# Editing a minibinder against DsbC

The target is the disulfide bond corrector protein DsbC from Bacteroidota.

Target sequence: MKSIVLLSMLCSLIWSSVDAQILKPVKWSYAAKKTSATEATIFIKATMEKGWHIYSLDTPEGGPVGTSITFTPDRSYQLTGSVQQPKPASKLEKQFGVEVKYFENTVIFQQKIKLQETQASAKGEISFMVCSDQQCLPPSMIAFNVDIK

Starting binder: SEDDIVDRIIEILLRILRRLLERLQNRIDAVAERILILIVDVYGAEQRGNPGDAEAIRRKRREIRRLRRRLRRMYARERQLEAQIRILEAL

Structure prediction before any mutation:
Amino acid sequence: MKSIVLLSMLCSLIWSSVDAQILKPVKWSYAAKKTSATEATIFIKATMEKGWHIYSLDTPEGGPVGTSITFTPDRSYQLTGSVQQPKPASKLEKQFGVEVKYFENTVIFQQKIKLQETQASAKGEISFMVCSDQQCLPPSMIAFNVDIK
Amino acid sequence: SEDDIVDRIIEILLRILRRLLERLQNRIDAVAERILILIVDVYGAEQRGNPGDAEAIRRKRREIRRLRRRLRRMYARERQLEAQIRILEAL
Repeated sequence: MKSIVLLSMLCSLIWSSVDAQILKPVKWSYAAKKTSATEATIFIKATMEKGWHIYSLDTPEGGPVGTSITFTPDRSYQLTGSVQQPKPASKLEKQFGVEVKYFENTVIFQQKIKLQETQASAKGEISFMVCSDQQCLPPSMIAFNVDIK
Repeated sequence: SEDDIVDRIIEILLRILRRLLERLQNRIDAVAERILILIVDVYGAEQRGNPGDAEAIRRKRREIRRLRRRLRRMYARERQLEAQIRILEAL
């Protein structure tokens, strides 16, 4: 039994490019850039597949789950102000029956920080919901860790 | 036995594939970070509007395009590795 499956699987590795894809329509990436000896900006980028969107930081309760970015407190830095976002698009979303503010394609969120040490890492979590016109995936939470060089 | 040997081969393959996946994911993160830095640099240079920066901006945009193509191929490979691992885990 397993010998036949192993042989079959070795053959299927040649054809594995036609695999069943798990829906992951959002990719997250991160960077940090020092703006002075004591200041840096953390950049958090979402990239969405065509037809998918996430919601703005200021999404009210009662509709979709808005994007939330939370930094873990750390002695090596202190947050300056709140997470900044570009201007979102707006629409009445039939799935929720409310006006929503959302992002498609790409969005870059920014958090300014003041460095307390010469070497630091910014850690935190992102909570978000991603939807298309046909479906929403369950809300997701991911962790991030950005070295500040 | 033959089943014991096959189980051992499967375990070895899983270990190899998981290590390859981890290495690939670290490279993906590095390339994605580089792209984001370049995007931020181009945006900043465009806001300043210095004519002497035009060639540097063009070079950075070319590099962004090159890295995006590389990143797409890396994501495709990541999906392949993930699928292979799932198949082996189901055995």

All structures and outcomes here are a model's predictions, unverified by experiment.

## 1. E2L/Y75Q/L88W

In the starting binder, our parent, Glu2 hydrogen-bonds to the target's Ser3, Tyr75 rests against its Lys27, and Leu88 against its Met9. Is predicted binding worse or better with E2L/Y75Q/L88W?

Worse, with no reliable pose. Leucine cannot make that side-chain hydrogen bond, and glutamine lacks tyrosine's flat ring, but any of the three edits could be responsible. The parent stays.

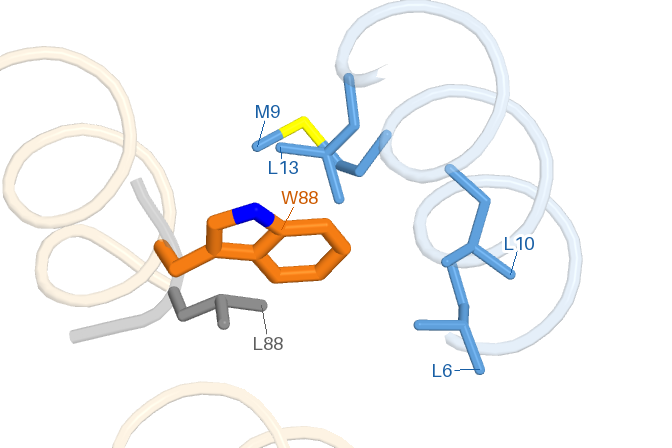
L88W near the target's Met9 and Leu13, with the old side chain gray, the new one orange and target residues blue. The close-ups each come from a single predicted structure, whose polar contacts are dashed; some don't hold up in repeat predictions, and the text doesn't count them.

## 2. A32G/E33L/R68N

The binder's Ala32 grazes the target's Ser29, Glu33 lies against its Ala31, and Arg68 sits near its similarly charged Lys45. Is the computed effect of A32G/E33L/R68N on affinity positive, negative, or null?

Strongly negative, and the placement becomes uncertain. Glycine may loosen the first helix, outweighing any relief from repulsion.

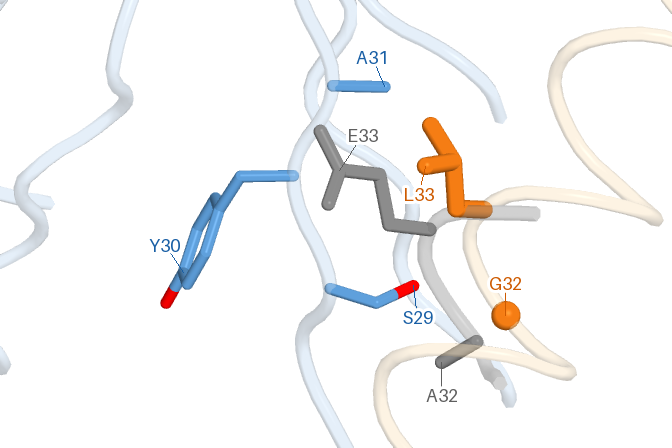
E33L and A32G beside the target's Ser29, Tyr30 and Ala31.

## 3. A32S/L36K

Near the binder's Ala32, Leu36 nestles among the target's Tyr30, Ala31, Phe43, Lys45 and Ile108. Would we expect better or worse binding after A32S/L36K?

Far worse, with no convincing complex. The likelier culprit is the lysine, which brings a charge to a largely nonpolar patch beside another lysine.

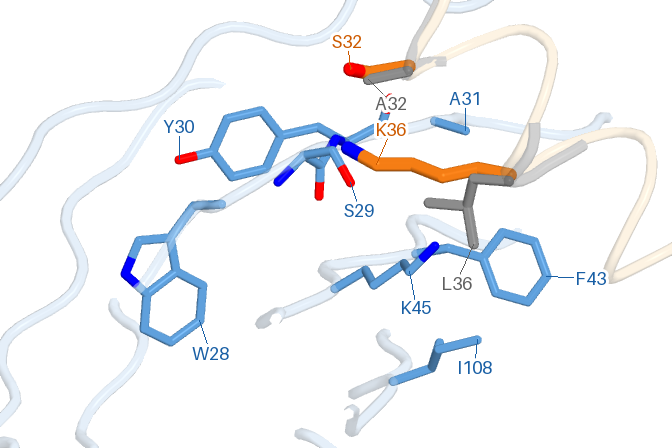
L36K and A32S overlaid on the parent's pose, near the target's Ala31, Phe43, Lys45 and Ile108.

## 4. D41E/Q80A

The binder's Asp41 forms a salt bridge with the target's Lys33, while Gln80 brushes its Ser16 and Ser17. Does D41E/Q80A weaken or strengthen modelled binding?

It weakens it greatly, leaving no dependable pose. Glutamate keeps the charge but reaches farther, perhaps misaligning the bridge; the alanine could also matter.

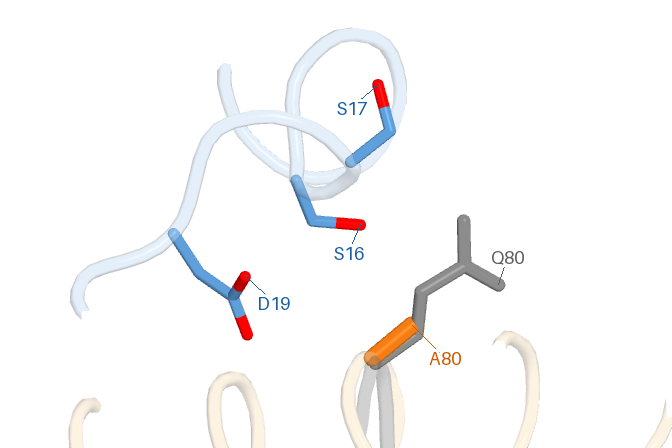
Q80A overlaid on the parent's pose, by the target's Ser16 and Ser17.

## 5. Y75R/A76V

The binder's Tyr75 leans on the target's Lys27, and Ala76 has no lasting contact. Is the predicted effect of Y75R/A76V positive, negative, or null?

Very negative, without a settled pose. Arginine may repel that lysine, and valine suits a helix less well than alanine.

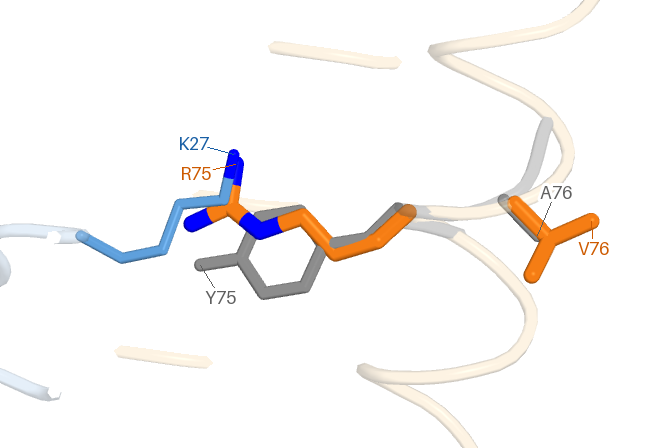
Y75R and A76V overlaid on the parent's pose, near the target's Lys27.

## 6. L13T/V40A/R86Q

The binder's Leu13 has no stable target contact, Val40 meets the target's Phe43, and Arg86 lies along its Ile22. Is the binder expected to bind better or worse after L13T/V40A/R86Q?

Much worse; the model cannot place it reliably. Each side chain gets smaller, so lost packing is plausible.

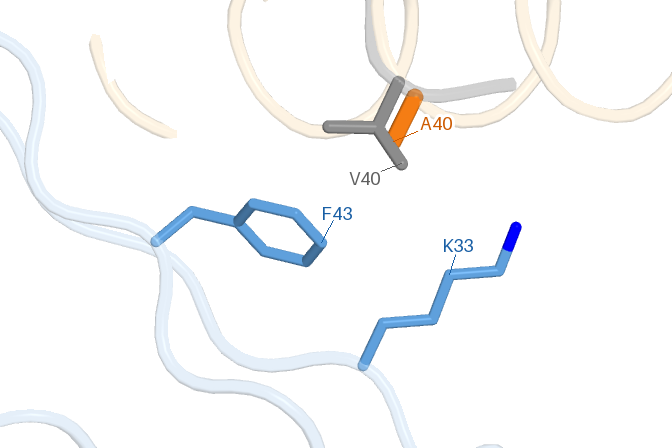
V40A overlaid on the parent's pose, facing the target's Lys33 and Phe43.

## 7. V40W/D41W/E82D

The binder's Val40 touches the target's Phe43, while Asp41 and Glu82 pair with its Lys33 and Lys24, respectively. Is computed binding worse or better with V40W/D41W/E82D?

Far worse, with no trustworthy pose. Adjacent tryptophans may crowd the interface, and one removes the charge that pairs with Lys33.

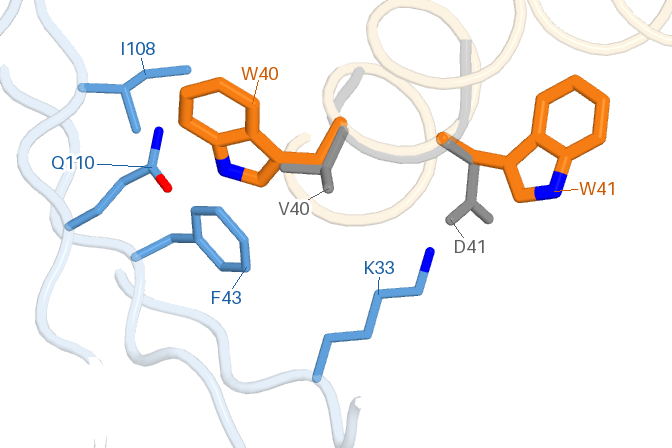
V40W and D41W overlaid on the parent's pose, near the target's Lys33, Phe43 and Ile108.

## 8. V6I/Y75R

The binder's Val6 sits against the target's Lys2 and Leu6, and Tyr75 against its Lys27. What sign does the predicted effect of V6I/Y75R on affinity take?

Sharply negative, and the pose is uncertain. Isoleucine adds just one carbon, so suspicion falls on Y75R, shared with candidate 5.

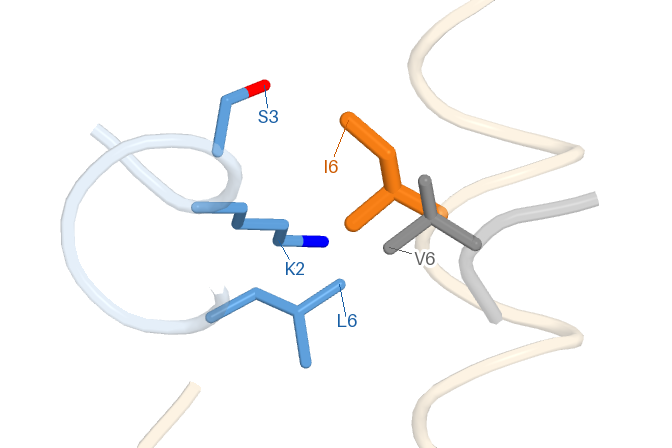
V6I beside the target's Lys2, Ser3 and Leu6.

## 9. R23E/Y75R

The binder's Arg23 makes no regular target contact, unlike Tyr75 at the target's Lys27. Should we expect better or worse binding after R23E/Y75R?

Far worse, with no clear placement. Y75R has now fared poorly with three different partners, suggesting that positive charge or loss of the ring is costly here.

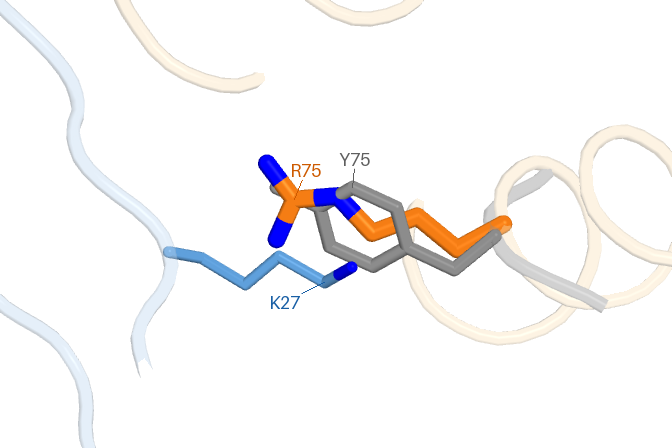
Y75R overlaid on the parent's pose, next to the target's Lys27.

## 10. D3T/A32L

The binder's Asp3 and Ala32 only skim the target's Lys2 and Ser29, respectively. Is predicted binding worse or better with D3T/A32L?

Much worse, with no reliable complex. Such light contacts explain little. Glycine, serine and leucine at 32 all appear in poorer candidates, though never alone.

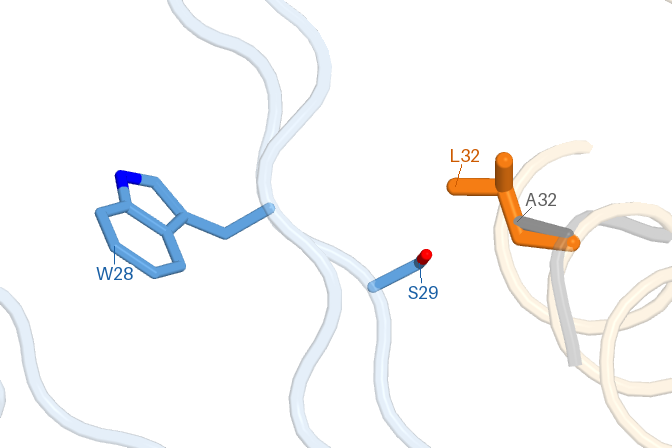
A32L overlaid on the parent's pose, by the target's Trp28 and Ser29.

## 11. L13K/Q80I/I87V

The binder's Leu13 has no persistent target contact, Gln80 grazes the target's Ser16 and Ser17, and Ile87 its Met9. Is the modelled effect of L13K/Q80I/I87V positive, negative, or null?

Strongly negative, with an unresolved pose. The contacts do not say why; replacing Leu13 might disturb the binder's own fold.

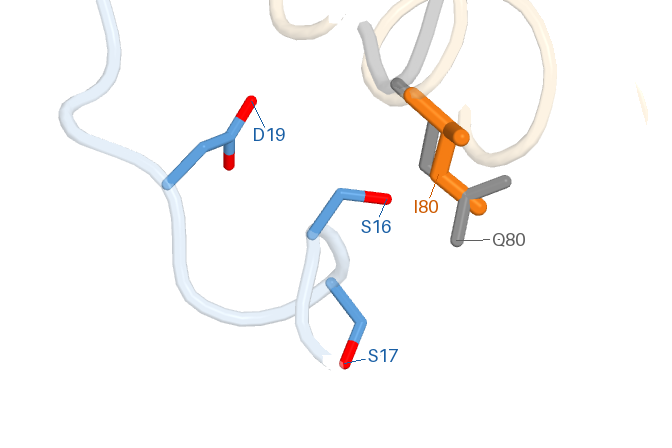
Q80I overlaid on the parent's pose, near the target's Ser16 and Ser17.

## 12. I35V/V40L/Q80Y

The binder's Ile35 brushes the target's Lys45, Val40 meets its Phe43, and Gln80 skims its Ser16 and Ser17. Would predicted binding be better or worse after I35V/V40L/Q80Y?

Neither; it should be similar, so the parent stays. Val35 still brushes Lys45, Leu40 reaches Lys33 as well as Phe43, and Tyr80 hydrogen-bonds to the backbone of the target's Leu13. Position 40 seems to tolerate another medium-sized nonpolar side chain.

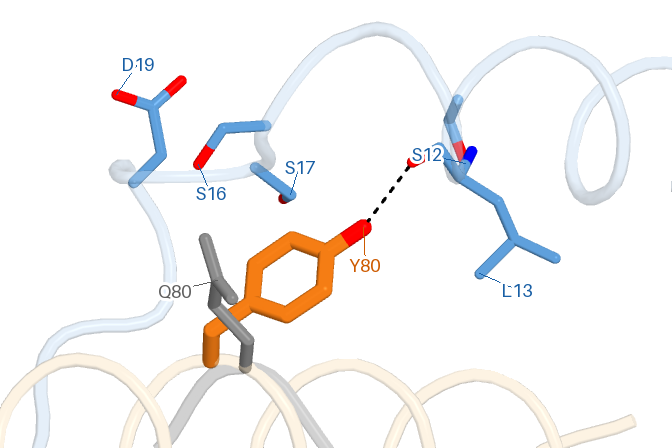
Q80Y beside the target's Leu13, Ser16 and Ser17.

## 13. I9V/V40T/L91F

The binder's Ile9 contacts the target's Leu6, Val40 its Phe43, and the terminal Leu91 its Val5 and Met9. Is computed binding worse or better with I9V/V40T/L91F?

Far worse, with no firm pose. Threonine resembles valine in shape but brings a hydroxyl to a nonpolar contact. That may be costly, as may either size change.

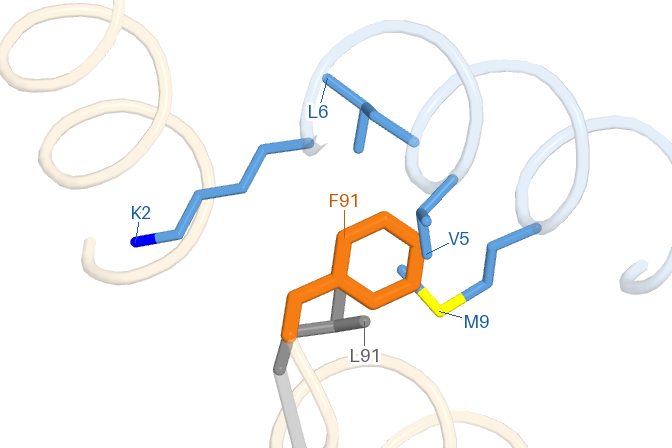
L91F overlaid on the parent's pose, near the target's Val5 and Met9.

## 14. L13A/V40A/R86K

The binder's Leu13 lacks a steady target partner, Val40 touches the target's Phe43, and Arg86 its Ile22. Is the predicted effect of L13A/V40A/R86K positive, negative, or null?

Very negative, and the placement is doubtful. Keeping the charge at 86 does not rescue the pattern of candidate 6, hinting that lost bulk at 13 or 40 matters.

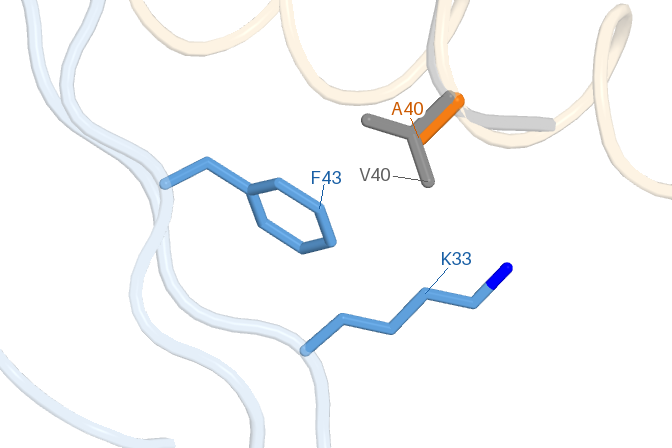
V40A overlaid on the parent's pose, by the target's Lys33 and Phe43.

## 15. D7R/L20E/G44E

The binder's Asp7 lies against the target's Lys2 and forms a salt bridge with it; Leu20 and Gly44 have no lasting target contacts. Would we expect better or worse binding after D7R/L20E/G44E?

Far better, and this becomes the parent. Glu44 forms a salt bridge with the target's Lys33, which Val40 now touches too. Neither Arg7 nor Glu20 holds a target contact, and the binder's Leu88 and Leu91 lose their packing with Met9 and Val5, respectively.

A second acid at Lys33 is the likeliest benefit, and replacing glycine may steady the helix, but no edit is isolated.

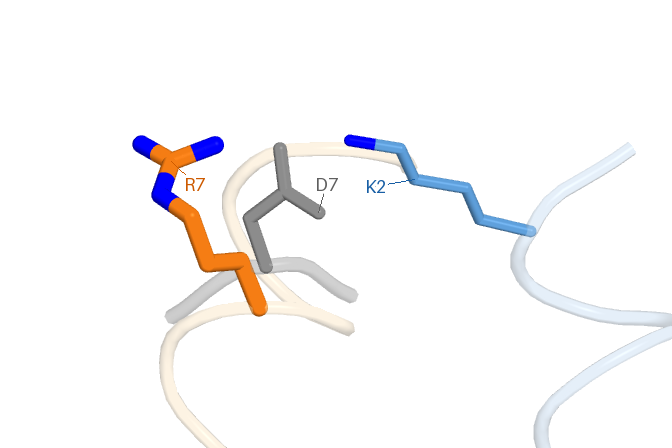
D7R beside the target's Lys2.

## 16. R7D/I39E

In the new parent, Arg7 has no stable contact, and Ile39 grazes the target's Lys45 and Ile108. Is predicted binding worse or better with R7D/I39E?

Better, so both edits carry forward. Asp7 regains its salt bridge with the target's Lys2 and Glu39 makes one with Lys45, although the binder's Glu2 loses its hydrogen bond to Ser3. Pairing acids with lysines probably explains the gain, but their shares cannot be separated.

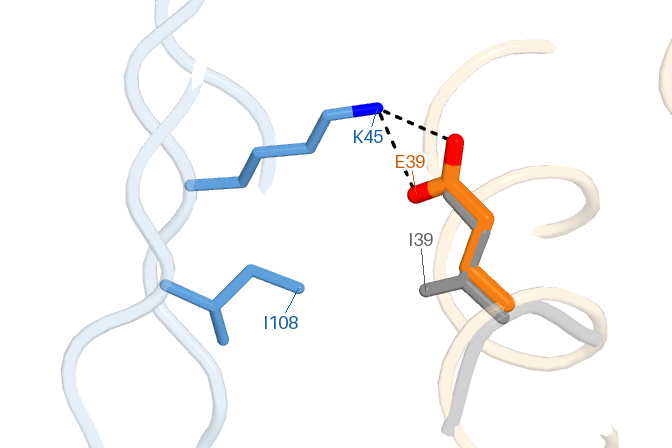
I39E near the target's Lys45 and Ile108.

## 17. V6I/I35L/E82R

The binder's Val6 touches the target's Lys2, Ile35 brushes its Lys45, and Glu82 pairs with its Lys24. Is the computed effect of V6I/I35L/E82R positive, negative, or null?

Roughly null, so the parent stays. Ile6 also reaches the target's Ser3 and Leu6, and Leu35 still brushes Lys45. Arg82 puts like charges together at Lys24, while the binder's Arg68 no longer sits close to Lys45. Gains may offset losses, or the Lys24 bridge may matter little.

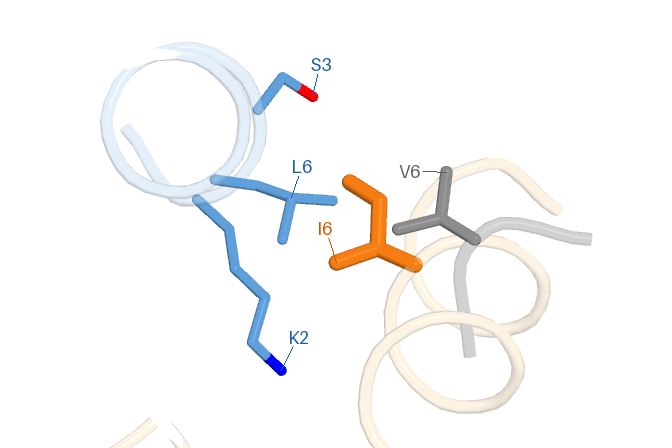
V6I next to the target's Lys2, Ser3 and Leu6.

## What this target wants

The best design is candidate 16, which differs from the start by L20E/I39E/G44E. It is predicted to bind far better, with a confidently modelled interface.

Final binder: SEDDIVDRIIEILLRILRRELERLQNRIDAVAERILILEVDVYEAEQRGNPGDAEAIRRKRREIRRLRRRLRRMYARERQLEAQIRILEAL

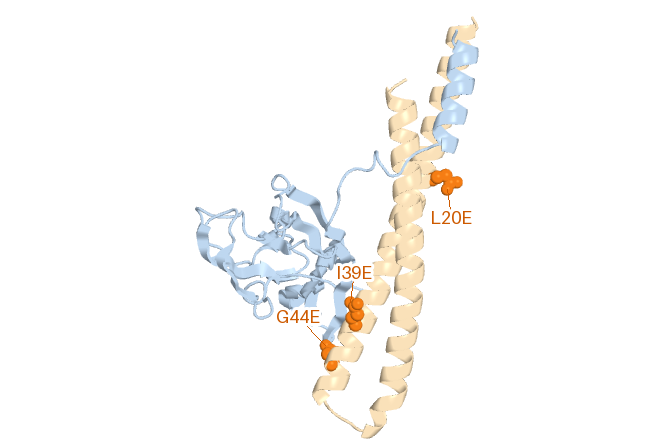
The final complex, with the target pale blue, the binder pale orange and side chains that differ from the start as orange spheres.

The predictions favor nonpolar packing flanked by acids. The binder's Leu36 covers the target's strand surface around Ala31, Phe43 and Ile108, supported by Ile37 and a medium-sized nonpolar residue at 40, valine or leucine. Acids face the target's lysines: Asp41 and Glu44 at Lys33, Glu39 at Lys45, and Asp7 at Lys2.

The binder's second helix contributes Tyr75 against the target's Lys27 and Arg86 against its Ile22, while Leu88 and the terminal Leu91 meet its Met9. Binder positions 6, 35, 80 and 82 show some latitude.

The predictions argue against positive charge at binder positions 36 and 75, a tiny, polar or very bulky residue at 40, and replacing Leu13, Ala32 or Asp41. Every candidate combines edits, so each preference remains an inference.